# A nanobody against a Haematobacter response regulator

The binder covers a mostly helical surface of a Haematobacter response regulator, where a helix near the end of the chain lies beside a short helical stretch from the beginning. Nonpolar side chains share this surface with polar and acidic ones. The target sequence may represent just one domain of the protein.

Target sequence: MSSAISGKMLSGKNILIVEDEAILALDLTFAMEDMGASVIGPCHRLRRALEMLGKGQIDGAILDVDLAGEAVFPLADDLVLRHIPIVFHTGRHNSGELTRRYKGSAVCAKPTQPESVALTLAALIDNEVEIPPGFSGH

Starting nanobody: QVQLVESGGGLVQPGRSLRLSCAASGYTSAILLYAWYRQAPGKQRELVASITKSGRTDYADSVKGRFTISRDNGKNTVYLQMNSLKPEDTAVYYCNVPDLGYWGQGTQVTVSS

The predicted pose of the binder on its target:
Amino acid sequence: MSSAISGKMLSGKNILIVEDEAILALDLTFAMEDMGASVIGPCHRLRRALEMLGKGQIDGAILDVDLAGEAVFPLADDLVLRHIPIVFHTGRHNSGELTRRYKGSAVCAKPTQPESVALTLAALIDNEVEIPPGFSGH
Amino acid sequence: QVQLVESGGGLVQPGRSLRLSCAASGYTSAILLYAWYRQAPGKQRELVASITKSGRTDYADSVKGRFTISRDNGKNTVYLQMNSLKPEDTAVYYCNVPDLGYWGQGTQVTVSS
Repeated sequence: MSSAISGKMLSGKNILIVEDEAILALDLTFAMEDMGASVIGPCHRLRRALEMLGKGQIDGAILDVDLAGEAVFPLADDLVLRHIPIVFHTGRHNSGELTRRYKGSAVCAKPTQPESVALTLAALIDNEVEIPPGFSGH
Repeated sequence: QVQLVESGGGLVQPGRSLRLSCAASGYTSAILLYAWYRQAPGKQRELVASITKSGRTDYADSVKGRFTISRDNGKNTVYLQMNSLKPEDTAVYYCNVPDLGYWGQGTQVTVSS
């Protein structure tokens, strides 16, 4: 039984998690599921995450920028091409650079709590609603 | 150097109302989302309500219908209107900007006869 407070913000959404730290990956998974999401992964390696792109619908992604010495940018580039919102979860002080390169993304600096990462992603997905010019919610 | 300043807490009788405010200073961009959390003695901090930049809201089941979150984007301020307060609502309430990791200092709400 879902125990998420509202349990509704990510209901019906498929969320890719790419994180090489096992306990953090599990905590992120619980946070997404508590908000009603289904989790794809978590993937601990870039190659596995790239494989998952071809297997089904992904509505949002959590990407660890510090993924075990692997550059996550090929994955992030592909997600952007697919119009999939990204939250970068990073231990580095590079938030401005990431948001300039990946407009529409958000950055959560470690150690941001998993629930805060989930809320941030939910807000990004909310912002992706197509609205005609001049009628955007501000 | 962003600060979240909360106000509006206090001691009230059951059935009464309080309105919490949280002003974000030192930040020039529109904030993506605000959250209110609360923590009762001996309990884990729990999410109470959230509001996105577009104005979409979400609430914990225990407060739905009694609490209303709202925001004024021009003032970078978020509010929590708490009606029909119950002893179970007694907690320290925290304002939070989840993506930026900022927290207010907390404001005590005590509901007691």

All structures and outcomes here come from structure prediction, and none is a laboratory measurement. Residues are numbered sequentially along each chain, without an antibody numbering scheme.

The nanobody meets the target through all three of its binding loops, CDR1 to CDR3, and through its framework, where Y37 hydrogen-bonds to target E115 and L47 rests against target I5 and L119. Every mutation is in the nanobody. Each mutant is made from, and compared with, the best design so far, called the template.

## L32V and D99L

With L32V in CDR1 and D99L in CDR3, predicted binding is much weaker. In the template, L32 lies against target A123 and L124, while D99 contacts target T120 and makes a backbone hydrogen bond to it. The mutant cannot be placed reliably on the target. Valine shortens a nonpolar side chain and leucine replaces a small polar one, and either could be responsible.

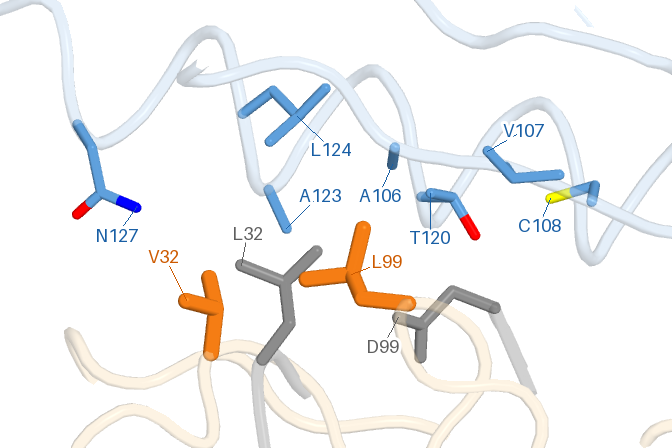
L32V and D99L with target T120, A123 and L124, showing old side chains in gray, new ones in orange and target residues in blue. Each close-up shows one of several predicted models, with close polar atoms joined by dashes; some don't hold up in repeat predictions, and the text doesn't count them.

## K53I and S54G

The CDR2 pair K53I and S54G also makes a far poorer predicted binder. K53 only grazes target H138, but S54 hydrogen-bonds to target D126. Glycine removes the serine hydroxyl and loosens the loop, which may be why no dependable binding position emerges, although the isoleucine could contribute.

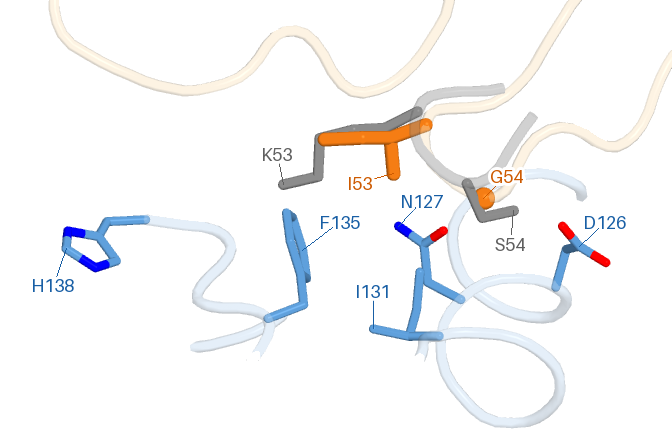
K53I and S54G with target D126, N127 and H138.

## L32Y

L32Y on its own greatly weakens the modelled interaction. Leucine's contacts with target A123 and L124 give way to an uncertain complex. Tyrosine is larger, more rigid and tipped with a hydroxyl, so it probably suits this nonpolar patch poorly.

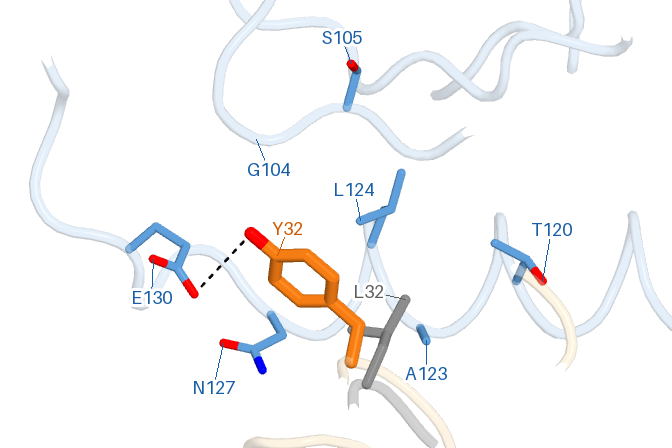
L32Y with target A123, L124 and N127.

## L32Y and T52V

When L32Y is combined with T52V in CDR2, predicted binding is again far weaker than the template's. T52 touches target A123 and hydrogen-bonds to D126, a bond that valine's side chain cannot make. The mutant's placement is unresolved, but that also happens with L32Y alone, so we learn little about valine.

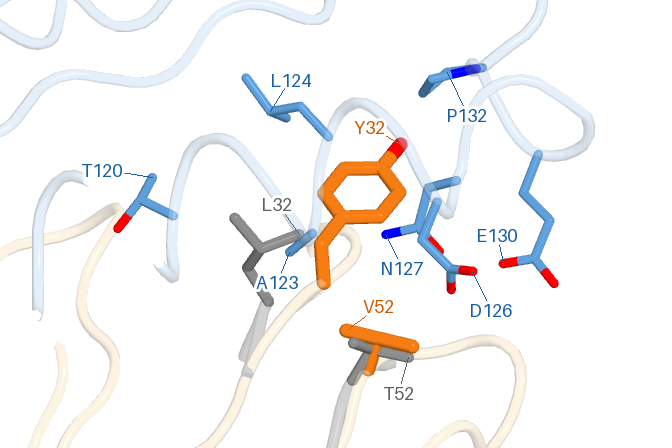
L32Y and T52V with target A123, L124 and D126.

## D99N

D99N strengthens the modelled interaction, and this mutant becomes the template. Asparagine keeps aspartate's size and drops its negative charge. It preserves both the contact and the backbone hydrogen bond with target T120, while elsewhere binder R56 loses its salt bridge to target D126. Removing a charge might help against an acidic target, but the contacts themselves do not explain the gain.

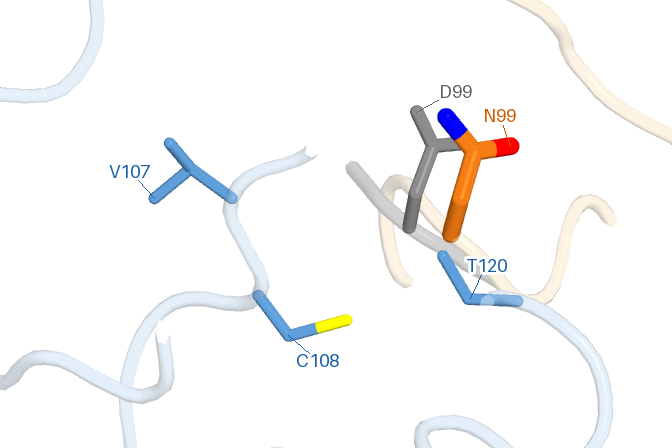
D99N with target V107, C108 and T120.

## Y27I

The CDR1 mutation Y27I gives a poorer predicted binder. Neither tyrosine nor isoleucine holds a lasting contact with the target, and the R56 salt bridge to target D126 actually returns. The cause may be indirect, perhaps a role for tyrosine in supporting the loop's shape.

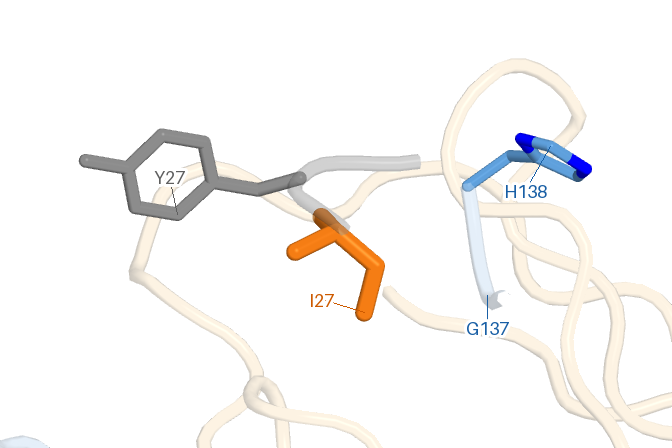
Y27I with target G137 and H138.

## K53R

Predicted binding is weaker with K53R. Both side chains are positive, and both merely brush target N127. Farther away, binder N99 loses its backbone hydrogen bond to target T120, suggesting that even a conservative change at the rim can shift how the nanobody sits.

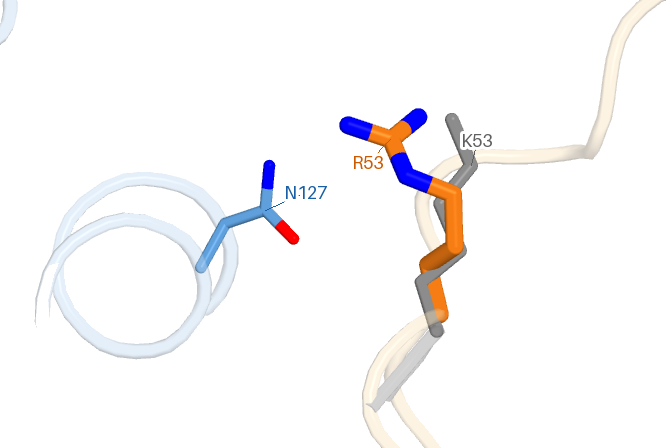
K53R with target N127.

## L32Y alongside N99

Introduced into the template carrying N99, L32Y makes the modelled interaction much weaker. Here leucine rests against target L124, and tyrosine once more leaves the complex without a trustworthy arrangement. The repeat supports the idea that the ring fits this site badly.

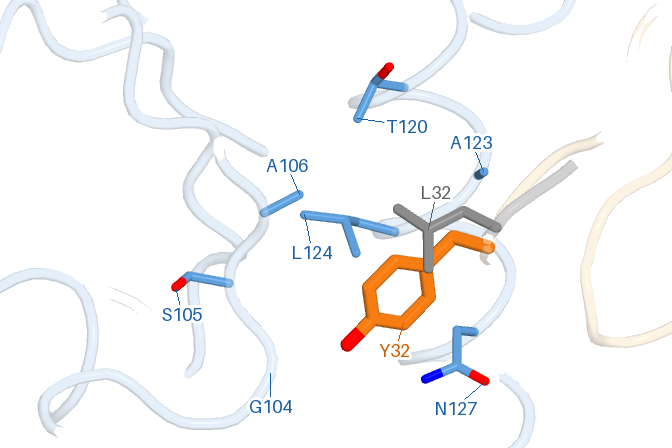
L32Y with target T120, A123 and L124.

## T52F and D58N

Together, T52F and D58N in CDR2 give a better predicted binder, which becomes the template and retains N99. F52 gives up threonine's hydrogen bond to target D126, but keeps contact with A123 and D126 and extends to A122. Alanines leave a shallow, nonpolar surface on a helix, which an aromatic ring can plausibly cover.

N58 touches target M9 as aspartate did, now without the charge, and the R56 salt bridge to target D126 is restored. The ring is an appealing explanation, but neither mutation is tested alone, so the gain belongs to the pair.

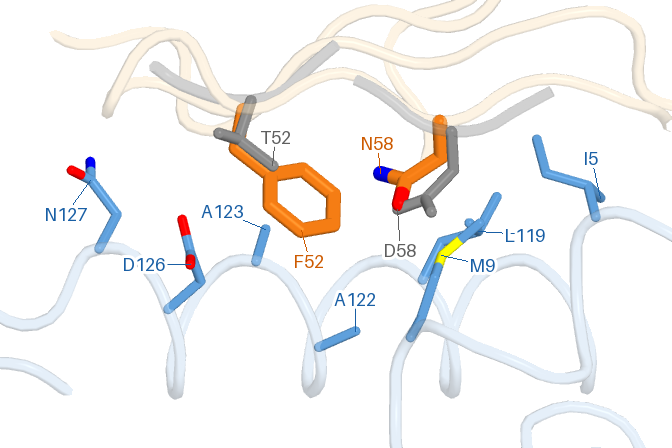
T52F and D58N with target M9, A122, A123 and D126.

## L32N

L32N sharply weakens predicted binding. Where leucine sits firmly against target A123 and L124, asparagine only skims them and A106. A new hydrogen bond from binder Q44 to the backbone of target M1 does not compensate. A shorter, polar side chain probably leaves the nonpolar patch poorly covered.

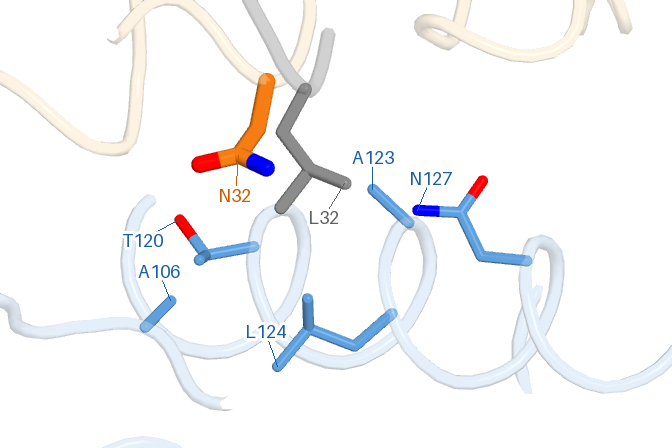
L32N with target A106, A123 and L124.

## Y59N

The modelled interaction is essentially unchanged by Y59N in CDR2, so the template stays. Tyrosine makes only glancing contact with target I5, and asparagine is similarly loose against A4, I5 and S6. The ring appears to contribute little here.

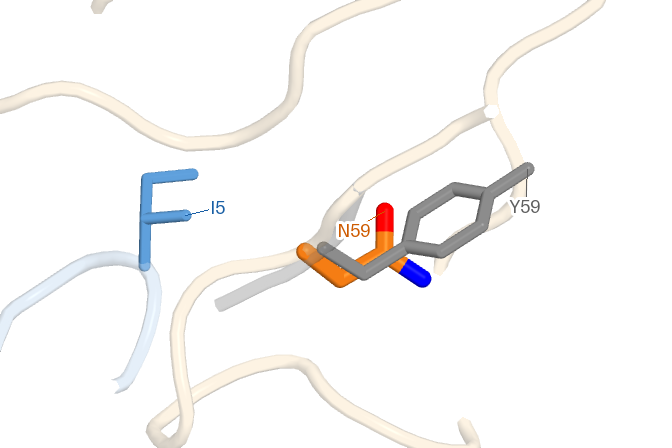
Y59N with target I5.

## Y59E

Y59E likewise leaves predicted binding about the same and is not carried forward. Glutamate has no persistent target contact, and binder L32 loses its contact with target A123 at no evident cost. Position 59 seems peripheral enough to accept an aromatic, polar or acidic residue.

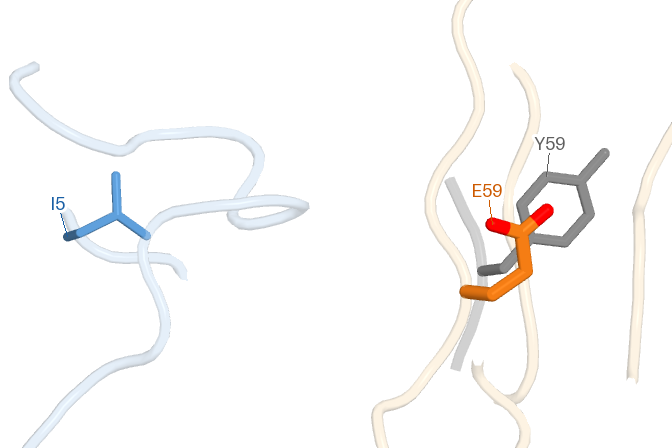
Y59E with target I5.

## N99Y

With N99Y, the nanobody is a much poorer predicted binder. Tyrosine still touches target T120, but the backbone hydrogen bond is gone. Its bulk may push CDR3 out of the position that both asparagine and aspartate allow. A side chain can thus affect a bond that the backbone makes.

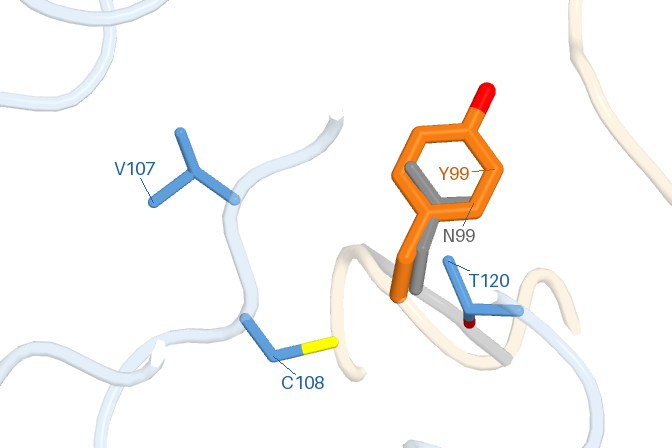
N99Y with target V107, C108 and T120.

## R56K and N58D

The modelled interaction gets weaker with R56K and the reversion N58D. Arginine lies against target D126 and forms a salt bridge with it, whereas lysine hardly reaches it despite carrying the same charge. D58 still contacts target M9, and binder L32 loses contact with target A123. Arginine's longer reach and broad charged tip may suit D126 better, but the restored charge at 58 could also matter.

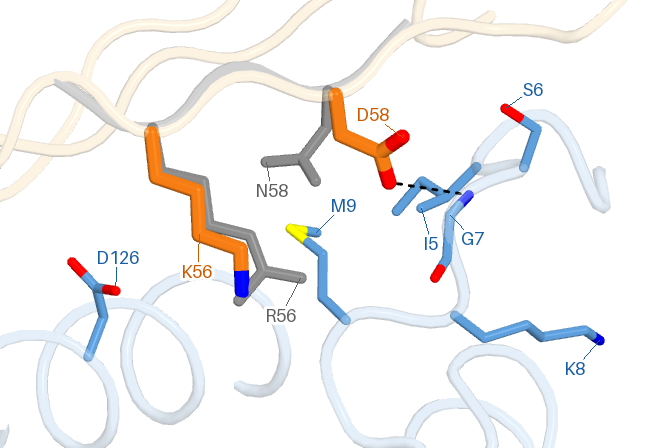
R56K and N58D with target M9 and D126.

## L33F and K53Y

Predicted binding falls steeply with L33F in CDR1 and K53Y in CDR2. In the template, L33 nestles against target L119 and A123, while K53 is only lightly in touch with N127. The mutant has no well-defined position on the target. Crowding by phenylalanine at the center of the interface is plausible, though tyrosine's effect cannot be separated from it.

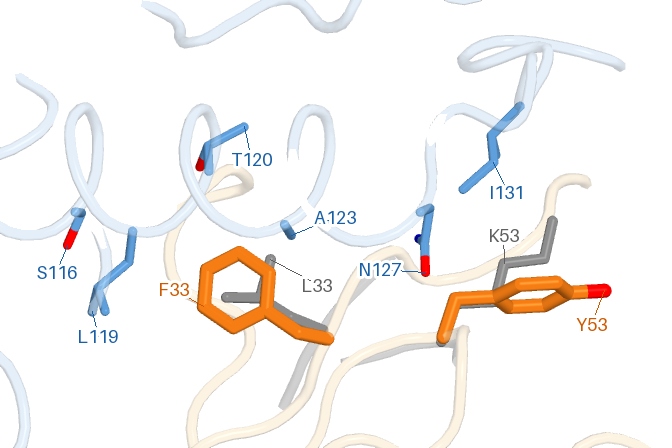
L33F and K53Y with target L119, A123 and N127.

## N99D

The reversion N99D makes no appreciable difference to predicted binding, and the template keeps N99. Aspartate retains the contact and backbone hydrogen bond with target T120. Asparagine's earlier advantage is therefore not seen alongside F52 and N58, and may depend on the rest of the design.

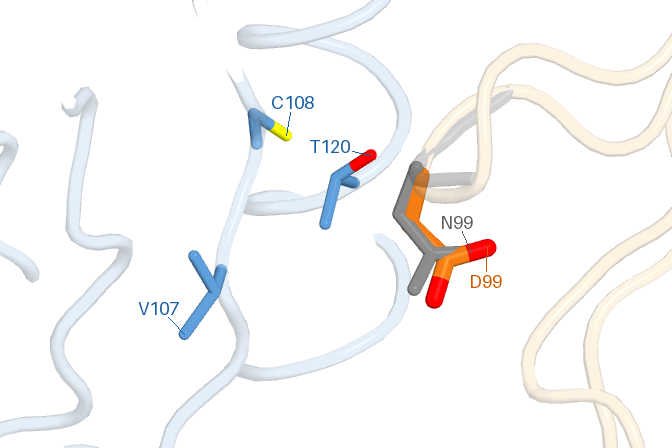
N99D with target V107, C108 and T120.

## The best design

The best design carries T52F, D58N and D99N. It is a far better predicted binder than the starting nanobody, and its interface is modelled with confidence.

Final nanobody: QVQLVESGGGLVQPGRSLRLSCAASGYTSAILLYAWYRQAPGKQRELVASIFKSGRTNYADSVKGRFTISRDNGKNTVYLQMNSLKPEDTAVYYCNVPNLGYWGQGTQVTVSS

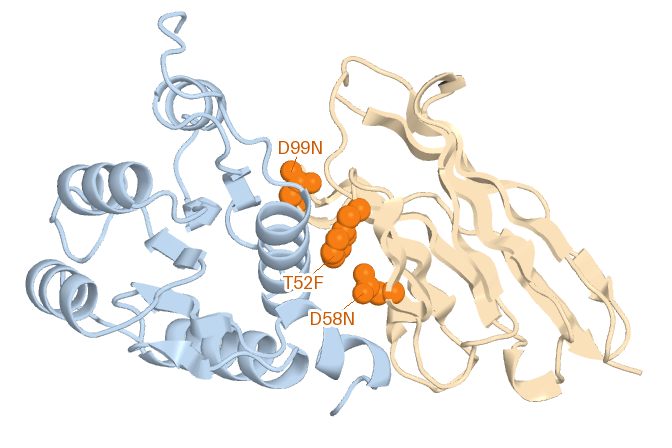
The final complex, with the target in pale blue, the nanobody in pale orange and the side chains changed by T52F, D58N and D99N as orange spheres.

## What this target wants from a binder

The predictions favor nonpolar cover for target L119, A122, A123 and L124. Binder position 32 does best with leucine, and both tyrosine and asparagine are very costly there. L33 lies beside it, and F52, favored in combination with N58 at target M9, extends the covered surface.

Polar contacts surround this core. Target D126 is met by the hydroxyl of binder S54 and the positive charge of R56, both worth keeping, although each is changed only as part of a pair. At target T120, the predictions favor a small polar residue at binder position 99, asparagine or aspartate, that preserves the backbone hydrogen bond. Binder Y37 at target E115, L47 at I5 and L119, and P98 at S116 and L119 complete the interface, but their alternatives are untested.

The predictions argue against tyrosine at 99 and call for caution with extra bulk at 33. Sparse contact is no guarantee of freedom either: position 59 accepts both replacements tried, yet Y27I and K53R each weaken predicted binding.